The target is the mRNA interferase from Butyrivibrio.

Target sequence: MVRRGEIYLADLGAGVGSEQKGERPVIIVQNNKGNKYSPTVSVVPITTKIHKSAGMPTHVLLGKIAGLDMESACMAEQVMTIDKKRLIARIGKLPENVMSRDIAKALNIQLDLKVGKKRNGKD

Starting nanobody, numbered sequentially along the chain: QVQLVESGGGSVQAGGSLRLSCAASGKTDSVALMGWFRQAPGKEREGVAALSIFLGRTYYADSVKGRFTVSLDNAKNTVYLQMNSLKPEDTALYYCAARRSFRKDGLDTDGYDYWGQGTQVTVSA

This is the structural model for those sequences.
């Protein structure tokens, strides 16, 4: 079972145009109830072309953590839903503070979400 | 639809160093692994070193561990092979190769989809 914050190697396929493609790491950003029951998963892809991440509020620099052996960044503007069959292997897991602070902020910016009162996410 | 161009080959005396470069162009965003292979006269092509583009994991043949280092410049789509403490046994035609799949042995010749023309390395005694 996949968990929020885990990094997986995934086969994103051939893609079209500017879509992220190929076999690359992705971050699981889906809630764990969805991770348990859905055939699909929401992911954010990872790149090693970090020179393009400067000044990008939807990118999060990750460094070499969670099983990534190269300087890496995630691209929240490329958030996508994929079938779990595209997941190949677990690479590692990001710390919760990175997920709840940095990744969440980048996703809020990408999706234009209003920052408001949060409920504990056990519903 | 990936083109690979090697450079940096040449002649050197034993104990010397050379650095090979492999510039990749075309549809490189689907490449998961890049590697170096070599073939000496009368021998089969063998894997030397390879690097995972996204994970940074490296693979080395036992005969070159500690002497050769593979590295990547992501901005230039270029893979390097730094060869130190060269021996006459390292004399060979060196090929750069790339593959789309991460799931096979990184030094397995049969897994690679794209190949360069090769660059000659000659090590004198």
């Amino acid at each position: 079972m996949v968990r929020r914050g885990e990094i997986y190697l995934a086969d994103l396929g051939a893609g079209v145009g500017s879509e992220q493609k190929g076999e690359r790491p992705v971050i699981i950003v889906q809630n764990n109830k969805g991770n348990k029951y859905s055939p699909t998963v929401s992911v954010v892809p990872i790149t090693t072309k970090i020179h393009k991440s400067a000044g990008m509020p939807t990118h999060v620099l990750l460094g070499k953590i969670a099983g990534l052996d190269m300087e890496s960044a995630c691209m929240a503007e490329q958030v996508m839903t994929i079938d779990k069959k595209r997941l190949i292997a677990r690479i590692g897991k990001l710390p919760e503070n990175v997920m709840s602070r940095d990744i969440a902020k980048a996703l809020n910016i990408q999706l234009d979400l209003k920052v408001g009162k949060k409920r504990n996410g056990k519903d | 639809q990936v083109q690979l161009v090697e450079s940096g080959g040449g002649s050197v005396q034993a104990g010397g160093s050379l650095r090979l470069s492999c510039a990749a162009s075309g549809k490189t965003d689907s490449v998961a692994l890049m590697g170096w292979f070599r073939q000496a006269p009368g021998k089969e092509r063998e894997g030397v070193a390879a690097l995972s583009i996204f994970l940074g994991r490296t693979y080395y043949a036992d005969s070159v561990k500690g002497r050769f280092t593979v590295s990547l410049d992501n901005a230039k789509n270029t893979v390097y092979l730094q060869m130190n403490s060269l021996k006459p046994e390292d004399t060979a035609l060196y090929y750069c190769a790339a593959r789309r799949s991460f799931r096979k042995d990184g030094l397995d010749t049969d897994g690679y989809d794209y190949w360069g023309q090769g660059t000659q390395v000659t090590v004198s005694a």

All structures and outcomes here are computational predictions, assessed at the binding interface, and none is measured.

## Trial 1: I53V, G56T and F102N

With I53V and G56T in CDR2 and F102N in CDR3, the binder is expected to bind less tightly. The substitutions shorten an aliphatic side chain, restrict a flexible glycine position and exchange an aromatic ring for a polar amide. Neither design can be placed reliably on the target, so contacts cannot explain the decline. The starting design remains the running best.

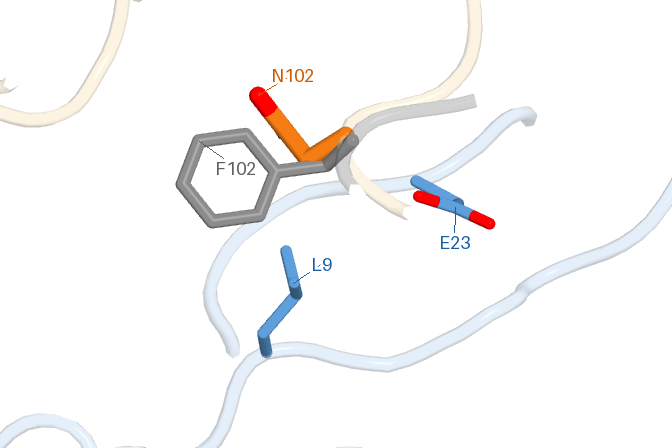
F102N with target Leu9 and Glu23, showing the old side chain in gray, the new one in orange and target residues in blue. These views use one predicted model apiece and draw its polar contacts as dashes; the text goes by what most predictions agree on, which may be fewer bonds.

## Trial 2: S30R, F54P and R57K

Versus the running best, the variant with S30R in CDR1 and F54P and R57K in CDR2 is probably the weaker binder. Arg30 adds positive charge to the binder, Pro54 constrains its backbone, and Lys57 preserves an existing charge. Both binding modes are uncertain, which leaves the cause open, and the substitutions are dropped.

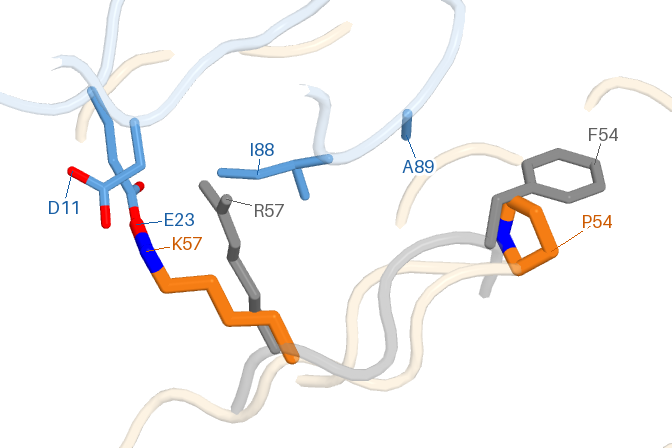
F54P and R57K with target Asp11, Glu23, Ile88 and Ala89, the old binder overlaid on the new pose.

## Trial 3: D29W

The D29W variant is predicted to have impaired binding. A small, negatively charged CDR1 side chain becomes a bulky aromatic one. Without a dependable model of either complex, lost charge cannot be told apart from added bulk as the cause. The binder keeps Asp29.

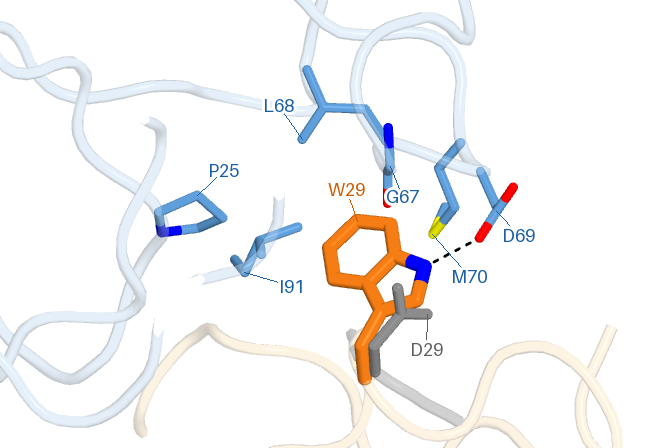
D29W with target Pro25, Leu68, Asp69, Met70 and Ile91, the old binder overlaid on the new pose.

## Trial 4: F102I

As for F102I in CDR3, the binder ends up binding better in the prediction. Where the phenylalanine design has no settled position, this one does: binder Ile102 rests against target Leu9, and its backbone hydrogen-bonds to target Glu23.

Both side chains are hydrophobic, so shape is the likely difference. A compact, branched side chain may fit beside the leucine more easily than a broad ring, letting the backbone approach the glutamate. F102I is carried forward.

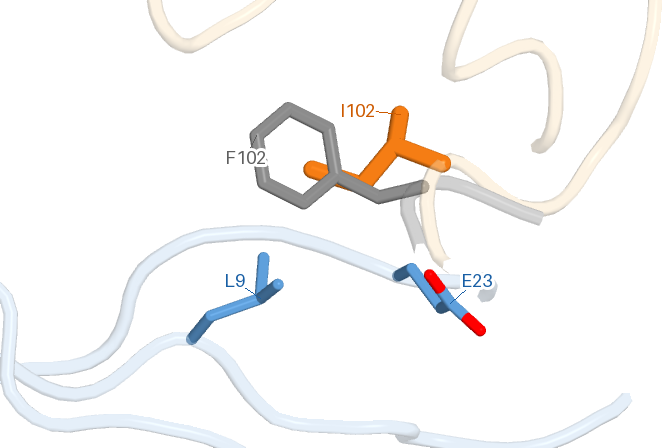
F102I with target Leu9 and Glu23.

## Trial 5: F54Y, R100L and D105S

Against this target, the variant with F54Y in CDR2 and R100L and D105S in CDR3 is modelled as a worse binder than the running best. Beforehand, binder Phe54 lies against target Glu23, Arg24 and Pro25, binder Arg100 grazes that glutamate, and binder Asp105 has no consistent partner.

The variant adds a hydroxyl to the ring and removes opposite charges from CDR3. Its placement becomes uncertain, so the loss cannot be traced to a particular contact. None of these substitutions is kept.

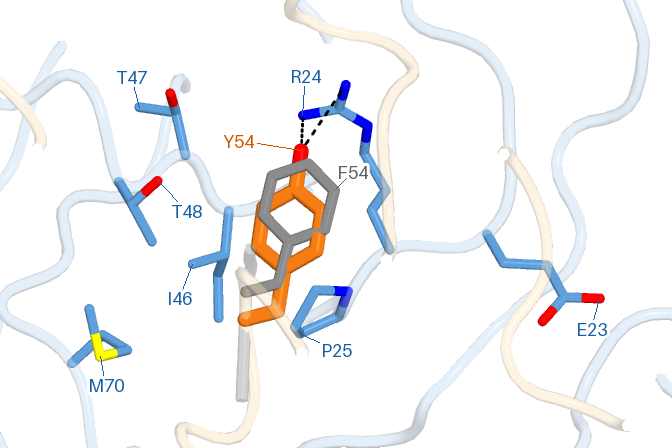
F54Y with target Glu23, Arg24, Pro25, Thr48 and Met70.

## Trial 6: A32H, F54E and G56F

With A32H in CDR1 and F54E and G56F in CDR2, the binder is expected to bind much less tightly. In the running best, its Ala32 and Gly56 lightly brush target Glu23 and Met70, respectively. The variant has no reliable docked arrangement.

Enlarging these small residues could crowd the interface, while Glu54 would bring a negative charge close to target Glu23. Either is plausible, but neither is tested alone. The running best stands.

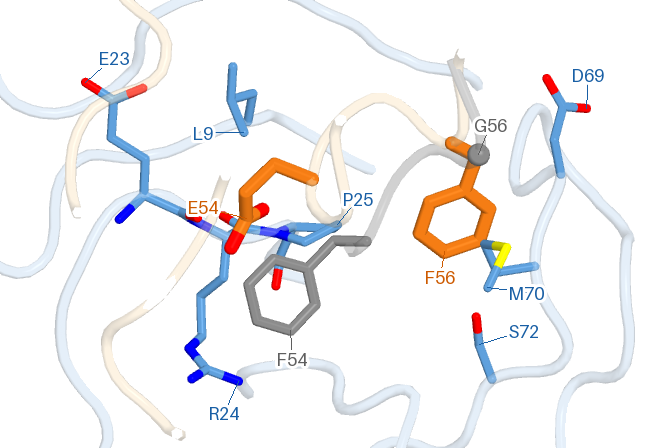
G56F and F54E with target Glu23, Arg24, Pro25, Asp69 and Met70, the variant overlaid on the earlier pose.

## Trial 7: I53E, S101T and R103K

Versus the running best, the variant with I53E in CDR2 and S101T and R103K in CDR3 is probably a far weaker binder. Before the change, binder Arg103 forms salt bridges with target Asp11 and Glu23 and leans on target Ile88. Binder Ser101 hydrogen-bonds to the same glutamate, and binder Ile53 just reaches target Thr48 and Met70.

The variant cannot be positioned with confidence and is discarded. Lysine keeps the charge but lacks the broad guanidinium group that helps arginine span neighbouring carboxylates, and Glu53 may be poorly suited to a spot near methionine. Their separate effects are unknown.

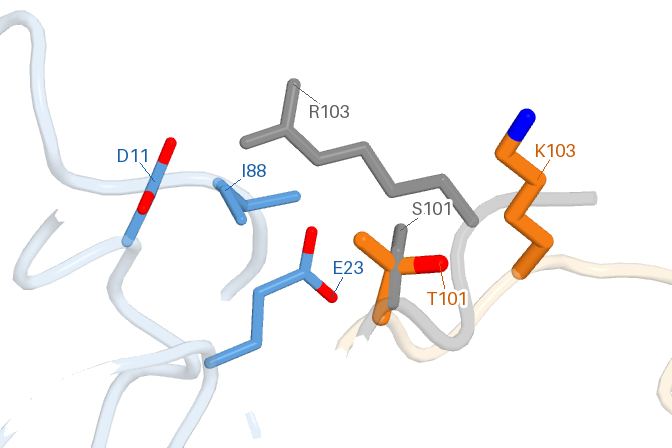
R103K and S101T with target Asp11, Glu23 and Ile88.

## Trial 8: F54L

Predicted binding is impaired in the F54L variant. Leucine keeps this CDR2 position hydrophobic but offers less surface than the ring lying against target Glu23, Arg24 and Pro25, and the complex is no longer well defined. The current interface may depend on that extra surface, so Phe54 stays.

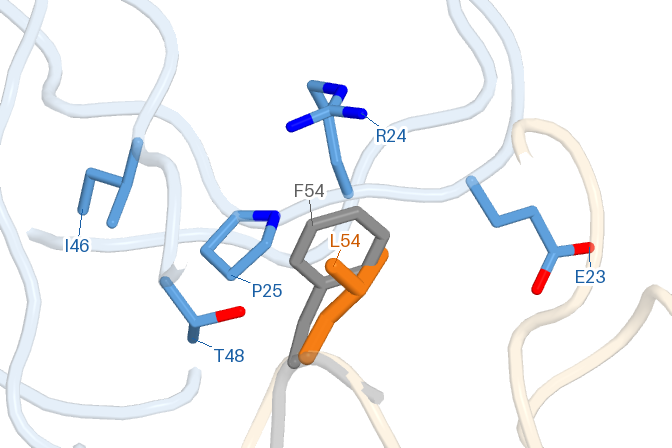
F54L with target Glu23, Arg24, Pro25, Ile46 and Thr48.

## Trial 9: K27D, R100F and S101T

As for K27D in CDR1 with R100F and S101T in CDR3, the binder is predicted to end up binding far better. Binder Lys27 has no lasting target contact, whereas Asp27 forms a salt bridge with target Lys21, the charge reversal supplying a complementary partner. Binder Phe100 replaces the arginine's glancing contact with a hydrogen bond between its own backbone and that of target Glu23. Binder Thr101 nestles against this glutamate in place of the serine's hydrogen bond.

Unchanged residues respond too. Binder Asp29 gains a salt bridge with target Lys52, and framework Asn74 gains hydrogen bonds to target Lys49 and the backbone of target Thr48. Binder Phe54 loses its packing with Glu23. This suggests a modest reseating of the nanobody, though no single substitution can take the credit. All three join F102I in the running best.

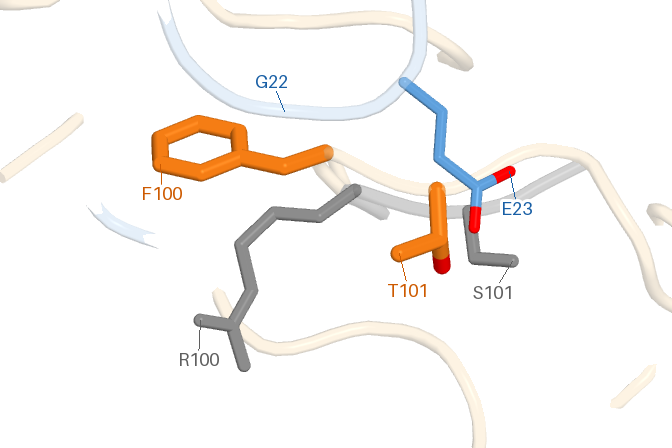
R100F and S101T with target Gly22 and Glu23.

## Trial 10: D27S, S30G and F100M

Toward the target, the variant with D27S and S30G in CDR1 and F100M in CDR3 is computed to be a much worse binder than the running best. Binder Asp27 and Ser30 both engage target Lys21, through a salt bridge and close packing, respectively. The variant removes the charge of one and the side chain of the other, and its binding mode is unresolved. A weakened hold on the lysine is a reasonable inference, although Met100 may contribute. The substitutions are dropped.

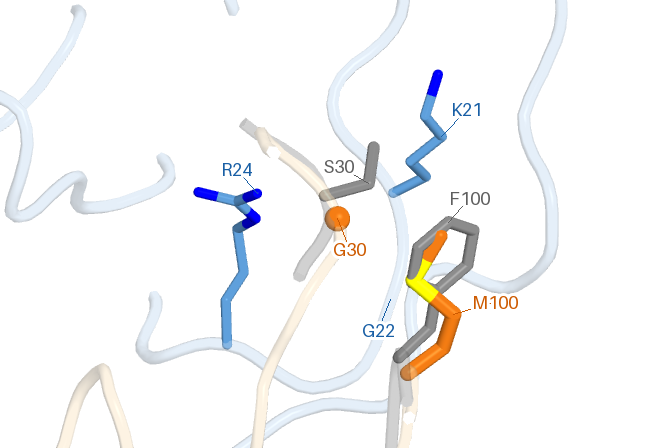
S30G and F100M with target Lys21, Gly22 and Arg24.

## Trial 11: R57K, T101S and I102S

With R57K in CDR2 and T101S and I102S in CDR3, the binder is expected to bind far less tightly. Both new serines hydrogen-bond to target Glu23, and the backbone bond from binder position 102 survives. However, the packing of Thr101 against target Glu23 and of Ile102 against target Leu9 disappears, as does a bond from the binder's Ile53 backbone to target Thr48. Position 57 has no stable partner either way.

Added hydrogen bonds seem not to repay the lost packing, perhaps because polar groups must give up water to form them. The running best is retained.

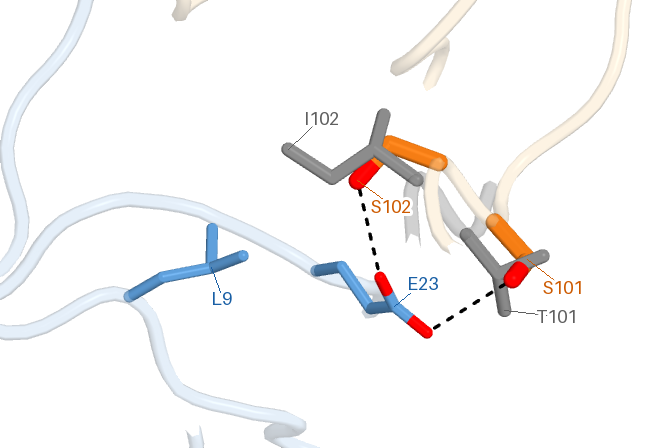
I102S and T101S with target Leu9 and Glu23.

## Trial 12: F54H, L55Y and F100L

Versus the running best, the variant with F54H and L55Y in CDR2 and F100L in CDR3 is probably much the weaker binder. Beforehand, binder Phe54 sits against target Arg24 and Pro25, while binder Leu55 skims target Pro25, Asp69, Met70 and Ile91. A more polar His54, a larger Tyr55 or loss of the ring at 100 could each disturb the fit, but the variant's position is too uncertain to tell. It is set aside.

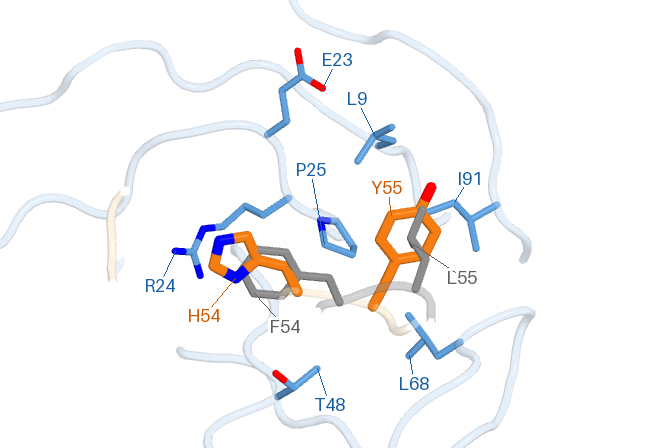
L55Y and F54H with target Glu23, Arg24, Pro25, Leu68 and Ile91.

## Trial 13: F54L

In terms of predicted binding, the F54L variant of the current running best is about unchanged. Binder Leu54 contacts target Arg24 and Pro25 as phenylalanine does, and binder Ile102 gains packing against target Glu23.

The same substitution is unfavorable in trial 8, so its effect depends on the surrounding design. Possibly the contacts added in trial 9 make the ring dispensable. With no clear gain, the running best keeps Phe54.

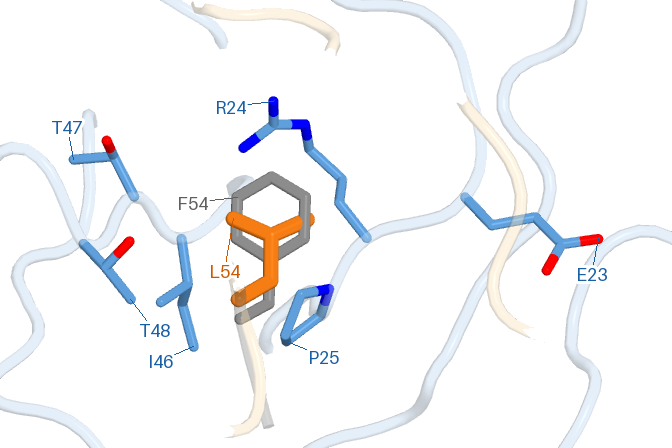
F54L with target Glu23, Arg24, Pro25, Ile46, Thr47 and Thr48.

## Trial 14: V31I, F54L and R57K

As for V31I in CDR1 with F54L and R57K in CDR2, the binder ends up with better modelled binding. Binder Leu54 again lies against target Arg24 and Pro25, and binder Ile102 again picks up packing with target Glu23. Positions 31 and 57 make no persistent target contact before or after.

These contact changes match those of F54L alone, so they do not explain the gain. The conservative substitutions at 31 and 57 might, singly or together, influence loop shape. All three are carried forward.

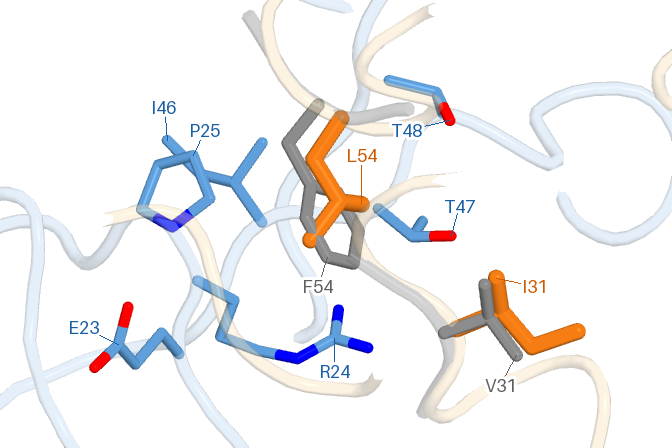
F54L and V31I with target Glu23, Arg24, Pro25, Ile46 and Thr48.

## Trial 15: I102Y

Against this target, the I102Y variant is predicted to be a far worse binder than the running best. Like isoleucine, this CDR3 tyrosine contacts target Leu9 and Glu23 and keeps the backbone hydrogen bond to the latter. Its binder neighbour Arg103, however, loses its own backbone bond to Glu23.

A large ring may displace the adjacent backbone even while making contacts itself, which would also fit the preference for isoleucine over phenylalanine in trial 4. Ile102 stays.

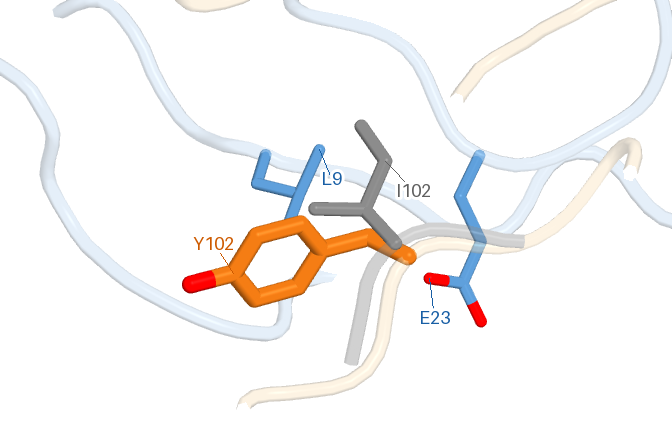
I102Y with target Leu9 and Glu23.

## Trial 16: L55G, G56D and F100L

With L55G and G56D in CDR2 and F100L in CDR3, the binder is expected to bind much less tightly. In the running best, binder Leu55 and Gly56 make only light contacts, both reaching target Met70, while binder Phe100 pairs its backbone with that of target Glu23. The variant has no trustworthy placement. Altered flexibility and charge in CDR2 could matter, as could the missing ring, and the substitutions are dropped.

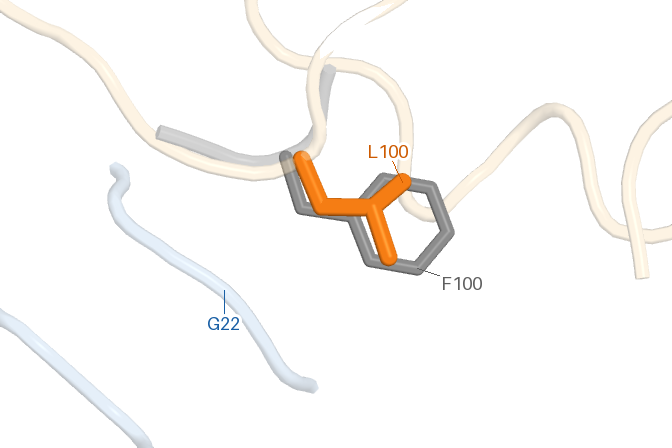
F100L with target Gly22, the variant overlaid on the earlier pose.

## What the predictions favor

The overall best is the design from trial 14, carrying K27D, V31I, F54L, R57K, R100F, S101T and F102I. It is predicted to bind far better than the start, with moderate confidence in the modelled interface.

Final sequence: QVQLVESGGGSVQAGGSLRLSCAASGDTDSIALMGWFRQAPGKEREGVAALSILLGKTYYADSVKGRFTVSLDNAKNTVYLQMNSLKPEDTALYYCAARFTIRKDGLDTDGYDYWGQGTQVTVSA

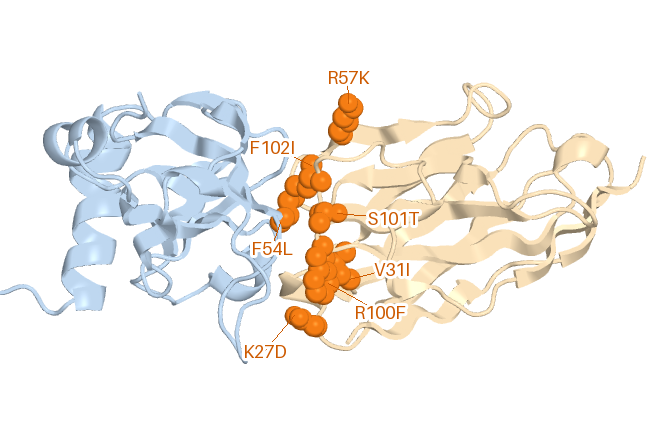
The whole final complex, with the target pale blue, the binder pale orange and side chains that differ from the start as orange spheres.

The predictions favor a CDR3 built around target Glu23, with backbone hydrogen bonds from binder positions 100, 102 and 103. The preferred side chains are phenylalanine at 100, threonine at 101, a branched aliphatic at 102 against target Leu9, and arginine at 103 bridging target Asp11 and Glu23. Of these, only position 102 is tested alone.

In CDR1, they favor acidic residues at 27 and 29 facing target Lys21 and Lys52, supported by binder Ser30. In CDR2, position 54 suits a hydrophobic side chain against target Arg24 and Pro25, with leucine sufficient in the later designs, while the Ile53 backbone bonds to target Thr48. Framework Asn74 and Asn77 offer polar amides to target Lys49, and framework Ala75 meets target His51.

The predictions argue against aromatic rings at binder position 102. With less certainty about the individual cause, they also disfavor combinations that put polar residues at 54 or 102, remove the acid at 27, or replace Phe100 or Arg103.